Engineer: The target is the ribosomal protein S18 acetylase RimI, from Pseudomonadota: MKYELRPARQDDYTYCYRLTKRNMYEFFCRHWGGWVPHEFRRGFVIENISMVIIADRRAGYINVIKEPLPVYIVNLQLSPIWQNQGIGTKLLKRLLALYSSDCIELTTFEDSPAKRLYERMGFVVVEKNGMTVKMGKKPQQSDTD

The starting design is a 63-residue minibinder: MTFAEVDRLAEELVDEMEANGEGPLTLREVKKRFIEKYGVTDKNAKSGLEHVLRMILAARRAR

Folding the sequences together gives this model.
Amino acid sequence: MKYELRPARQDDYTYCYRLTKRNMYEFFCRHWGGWVPHEFRRGFVIENISMVIIADRRAGYINVIKEPLPVYIVNLQLSPIWQNQGIGTKLLKRLLALYSSDCIELTTFEDSPAKRLYERMGFVVVEKNGMTVKMGKKPQQSDTD
Amino acid sequence: MTFAEVDRLAEELVDEMEANGEGPLTLREVKKRFIEKYGVTDKNAKSGLEHVLRMILAARRAR
């Protein structure tokens, strides 16, 4: 499946918010006691966000905090119609290549399908409290010496 | 502690630290201060604290 990335704009906010709430609301309620709109709004830092475009339509977004280190994947979200088609794997591989010299971290939930994807891509659990899981991946060991 | 409480208290703590001239703030320093101030063990800090702190600090750097 062909996709494009473009920088986010402020008029992408409502799309990203609604998509993330749709995908994550049940997990937040189950494991963190609720969904907090203000927290999402605060974390919507345009400079860190790229929109995923498929067939000239928004299909998802990625939000990555580059500083302070380590690199932190805030959100990798796809519209339900584009999930489970290998696109998340392609996006994650692209991020891992871009930050191959960095430690990369993220937070997920033990019961999230995304955890299996992260494990397949080389992330390991580095900290766990109940169902909240911090995962990390060290810089890739490659021919770069 | 709920995610909403963590979010509110973390933002209040960062605001306090900035008002006191403590900066630039690091994740480690703020996380340690949060745990000390609210009597939260490392296990209790798992209600999204590190996620929230990373979001707060990134937003403050973008200003």

How does it sit?

Analyst: Every structure and outcome here is computed, and none is measured. On binder helix 1, F3 nestles among target F28, W32, V36 and E39, while binder D7 and E11 form salt bridges with target R42. Helix 3 lies across target W32, Y72 and K134.

Engineer: Take K43Y, H51Y and R61V. Binder K43 grazes target N129, H51 touches target W32 and hydrogen-bonds to Y72, and R61 rests on target P68. Should this count as a gain-of-binding design?

Analyst: No, it is predicted to lose binding. Y43 reaches target G130, Y51 adds target E39 but loses the hydrogen bond, and V61 only skims P68. Either loss could contribute.

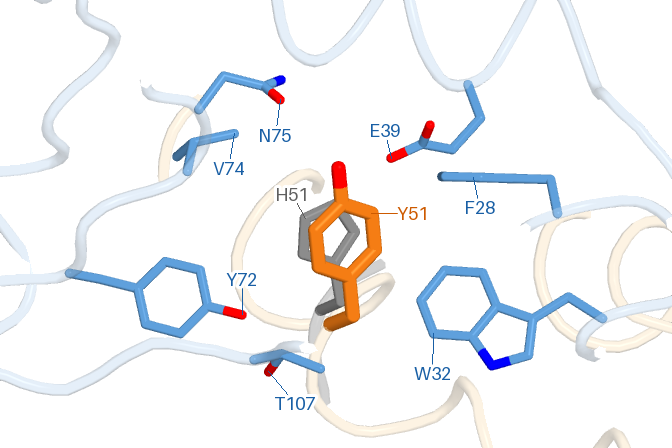
H51Y near target W32, E39 and Y72, with the old side chain gray, the new one orange and target residues blue. Each close-up shows one of several predicted models, with close polar atoms joined by dashes; the text goes by what most predictions agree on, which may be fewer bonds.

Engineer: Binder R54 touches target Y72, bonds to P70's backbone and pairs with E105. What does R54Y do to affinity?

Analyst: It lowers predicted affinity. Tyrosine keeps Y72 and hydrogen-bonds to E105, which probably cannot replace the salt bridge and backbone bond.

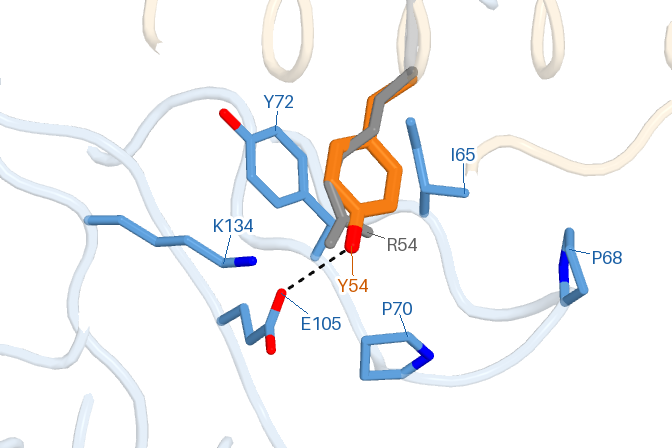
R54Y beside target P70, Y72 and E105.

Engineer: Binder F3 also shares a backbone hydrogen bond with target W32. Tell me what F3Y does to affinity.

Analyst: It raises predicted affinity, and this design becomes the template for further mutations. The ring keeps its contacts and adds a hydrogen bond to target E39, a plausible source of the gain. Binder M55 now meets E39 too.

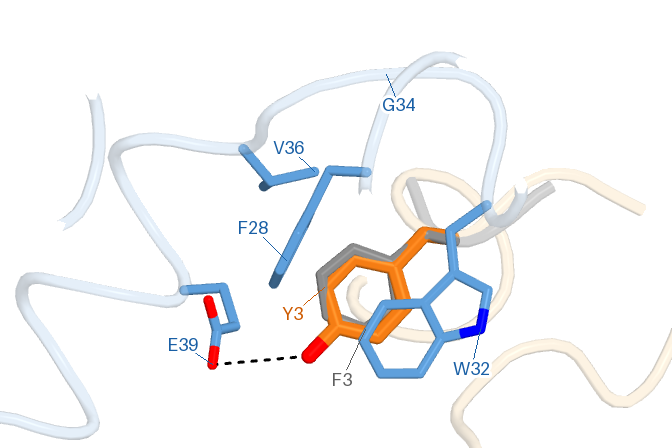
F3Y among target F28, W32, V36 and E39.

Engineer: Binder G48 just brushes target W32. Is G48A a gain-of-binding mutation?

Analyst: No, modelled binding falls sharply on this template. Alanine settles against W32, a contact that doesn't explain the loss.

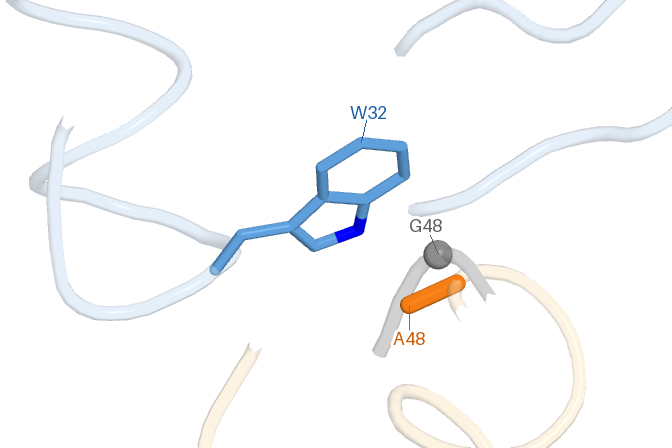
G48A beside target W32.

Engineer: Binder Y3 bonds to target E39, G23 has no stable partner, and K43 leans on target N129. What do Y3F, G23A and K43E do to affinity?

Analyst: They lower predicted affinity. E43 keeps N129, but position 3 loses its hydrogen bonds to target E39 and W32. That may outweigh new bonds from binder N44 to target H31 and T132.

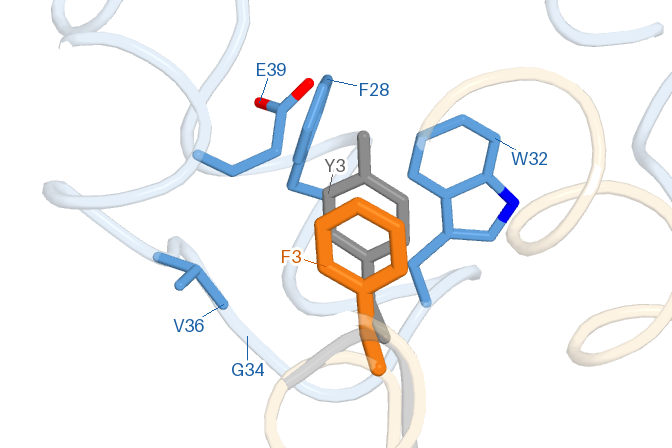
Y3F near target W32 and E39.

Engineer: Binder E50 pairs with target K134, R61 bonds to target E67's backbone, and A62 grazes target V45 and E47. Tell me the effect of E50S, R61K and A62L.

Analyst: Expected affinity drops steeply, and the binder cannot be placed reliably. Removing the charge that paired with K134 is one possible cause.

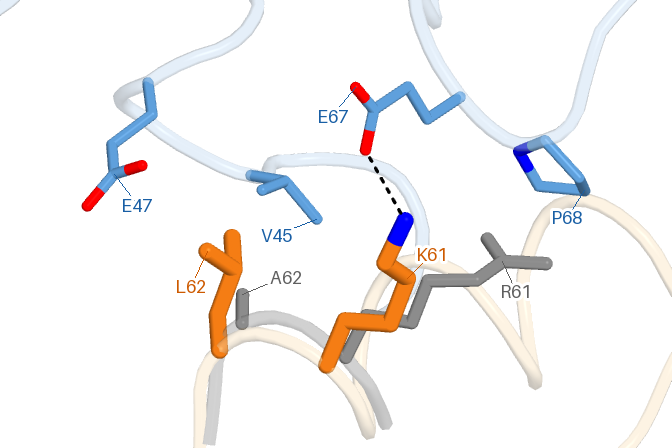
R61K and A62L with target V45, E47, E67 and P68.

Engineer: Binder H51 touches target W32, Y72 and V74, I56 meets target R42, and R61 meets target E67 and P68. Do H51F, I56D and R61A gain binding?

Analyst: No, predicted binding is far weaker, with no dependable placement. Losing histidine's polar ring or isoleucine's packing could matter, but neither is isolated.

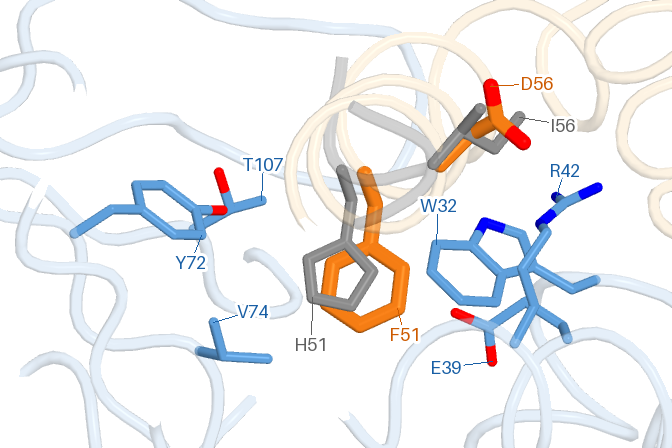
H51F and I56D near target W32, R42 and Y72.

Engineer: Binder K32, on helix 2, has no lasting target contact. What does K32A do to affinity?

Analyst: Nothing meaningful; predicted affinity holds steady, probably because alanine makes no lasting contact either. The template keeps K32.

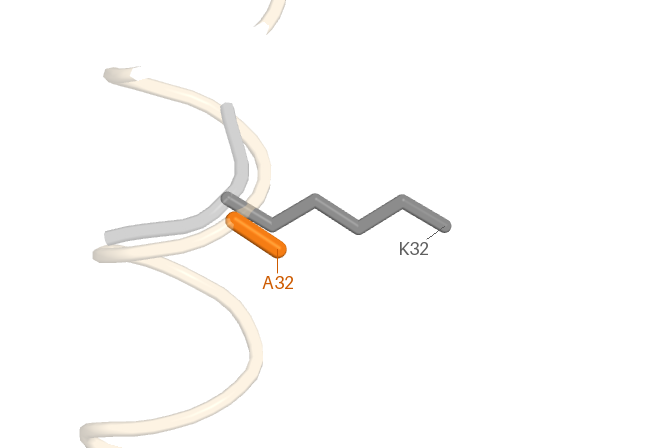
K32A, with no target residue close enough to draw.

Engineer: Binder Y3 and H51 both lie against target W32, while K31 on helix 2 lacks a steady partner. Tell me what Y3A, K31N and H51L do.

Analyst: They greatly lower computed affinity and leave the pose uncertain. Stripping two rings from around W32 is a plausible reason.

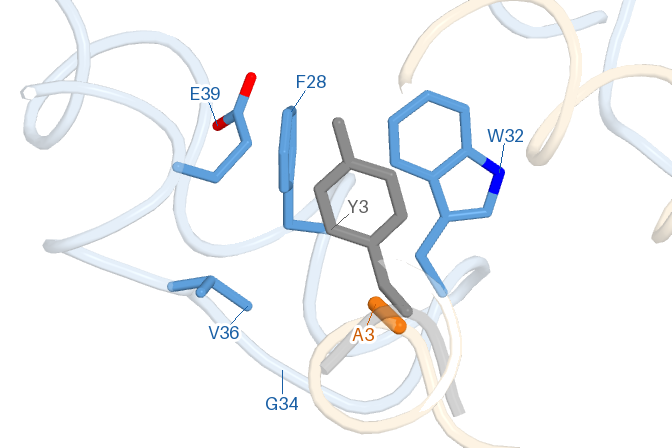
Y3A laid onto the earlier design's pose, near target F28, W32 and V36.

Engineer: Binder T2 and G48 graze target W32, and Y3 bonds to target E39. Should T2N, Y3F and G48A count as a gain?

Analyst: Yes, this design gains predicted binding and becomes the template. N2 skims target W32 and G33, A48 rests on W32, and F3 loses the E39 bond but adds target G34 and W35. Binder N44 bonds to target M131's backbone and S47 to target W32 and T132, while binder H51 leaves target Y72. Since G48A alone fares badly, its effect apparently depends on the accompanying mutations.

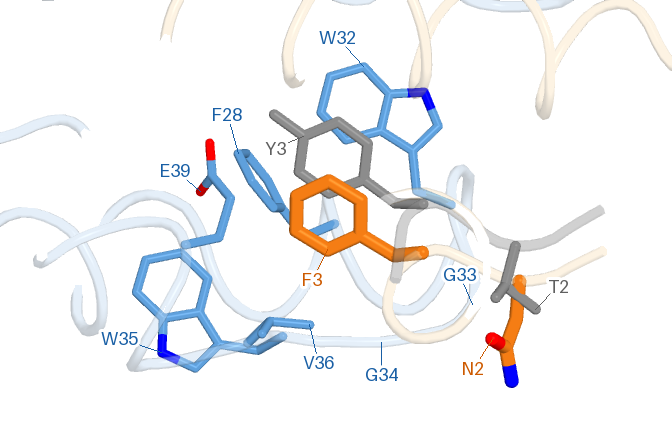
Y3F and T2N with target W32, G33, G34 and W35.

Engineer: Binder D7 pairs with target R42, N44 bonds to target M131, and M55 covers target G43 and V74. What do D7R, N44M and M55R do to affinity?

Analyst: They lower it severely in the prediction, and no reliable pose emerges. R7 may repel R42, and methionine cannot reproduce asparagine's hydrogen bonding.

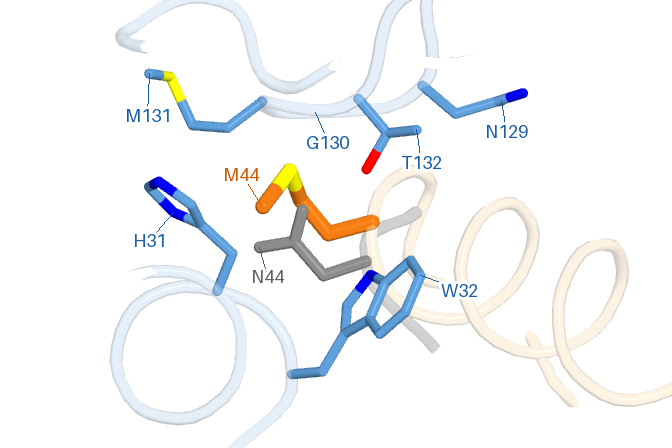
N44M laid onto the earlier design's pose, near target H31, W32 and M131.

Engineer: Binder K43 touches target N129, V52 grazes target E39 and R42, and M55 still covers target G43 and V74. Tell me what K43E, V52I and M55G do.

Analyst: They raise predicted affinity, giving a new template. E43 keeps N129, I52 presses against E39, and G55 only skims R42 and G43. Binder N44 adds a backbone hydrogen bond to target W32. Shifting bulk from position 55 to 52 may seat the helix better.

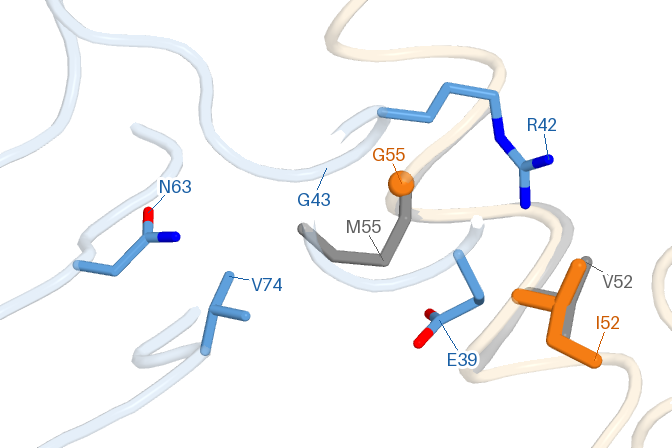
M55G and V52I near target E39, R42, G43 and V74.

Engineer: Binder D7 and A59 contact target R42, and I52 contacts target E39. Do D7E, I52T and A59L make a gain-of-binding design?

Analyst: No, the predicted loss is large. E7 keeps the salt bridge and L59 adds target V45, but T52 hardly reaches E39 and binder F3 loses target G34. The longer side chains may disturb the fit, or threonine may fill its site poorly.

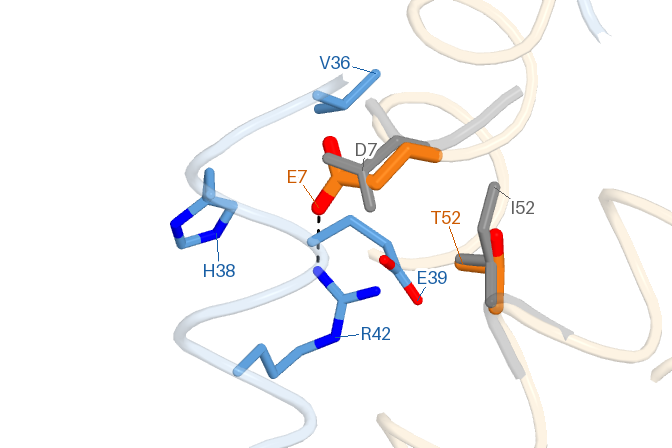
D7E and I52T with target V36, E39 and R42.

Engineer: Binder E43 touches target N129, N44 engages target H31, W32 and M131, and R54 hydrogen-bonds to target Y72. What do E43Y, N44D and R54H do to affinity?

Analyst: They sharply lower modelled affinity. Y43 adds target G130, but D44 retains only M131, and H54 touches Y72 without bonding. The missing hydrogen bonds probably contribute.

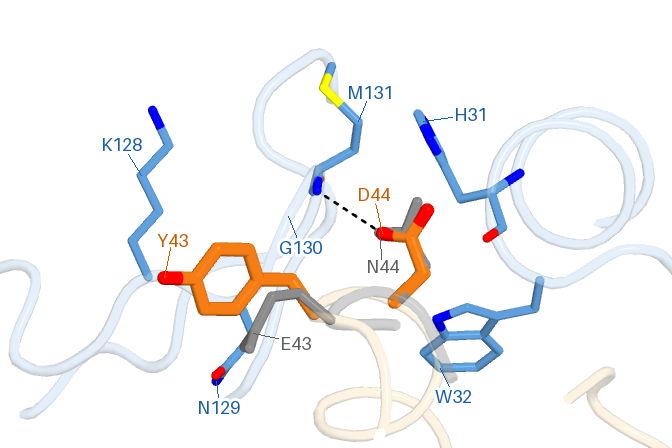
N44D and E43Y near target H31, W32, N129 and M131.

Engineer: Binder I56 lies against target R42. Tell me what I56W does.

Analyst: It lowers expected affinity. Tryptophan finds no partner beyond R42, and target H38 switches its hydrogen bond from binder E11 to D7. The extra bulk may nudge the binder unfavorably.

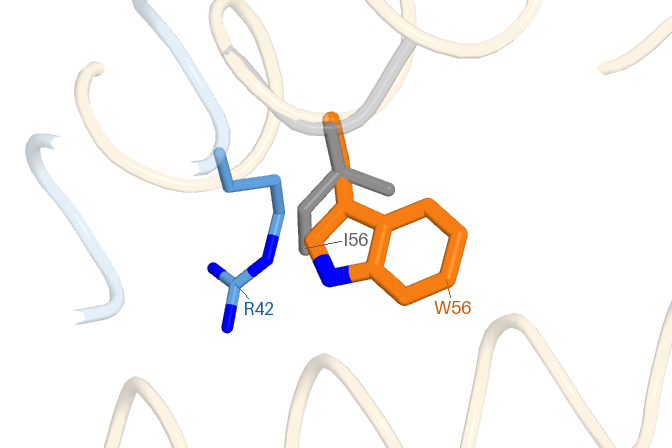
I56W beside target R42.

Engineer: Binder F3 sits among target F28, W32 and E39, A48 touches target W32, and R61 touches target P68. Do F3N, A48S and R61Y gain binding?

Analyst: No, predicted binding falls heavily. N3 and S48 keep W32, but N3 loses F28 and E39 despite bonding to target G34, and Y61 has no stable contact. The missing ring at position 3 is a likely contributor.

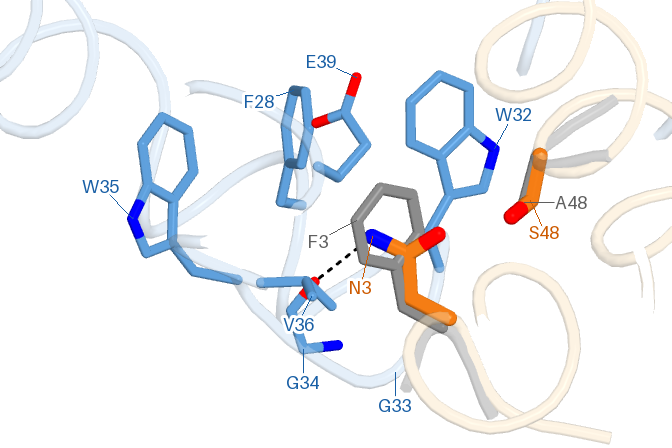
F3N and A48S among target F28, W32, G34 and E39.

Engineer: Which design comes out best overall?

Analyst: The template carrying T2N, K43E, G48A, V52I and M55G, predicted to bind far better than the start, with a confidently modelled interface: MNFAEVDRLAEELVDEMEANGEGPLTLREVKKRFIEKYGVTDENAKSALEHILRGILAARRAR

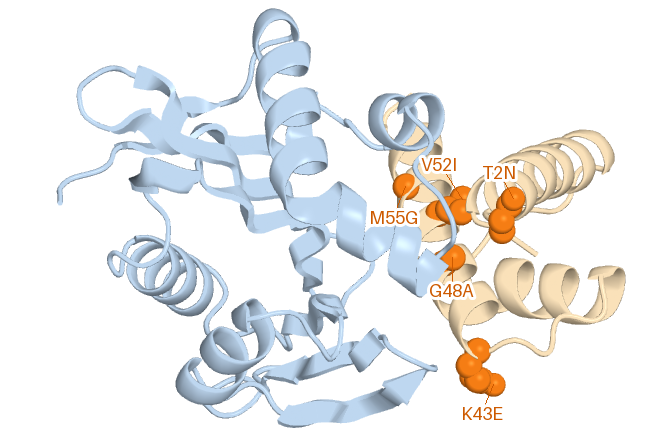
The final complex, with the target pale blue, the binder pale orange and side chains that differ from the start as orange spheres.

Engineer: What does this target want from a binder?

Analyst: The predictions favor an aromatic ring at binder position 3 against target F28, W32 and V36, and acidic D7 and E11 facing target R42. On helix 3, they favor polar N44 and S47 bonding around target W32, M131 and T132, E50 pairing with target K134, and H51 against target W32. Binder I52 and I56 suit the carbon stretches of target E39 and R42, while arginine does best at 54 and 61, beside target Y72 and P68.

They disfavor tyrosine at 54, tryptophan at 56, and designs that remove the ring at 3 or put positive charge near target R42. Alanine at 48 depends on context. Much of this comes from combined mutations, so individual preferences remain inferences.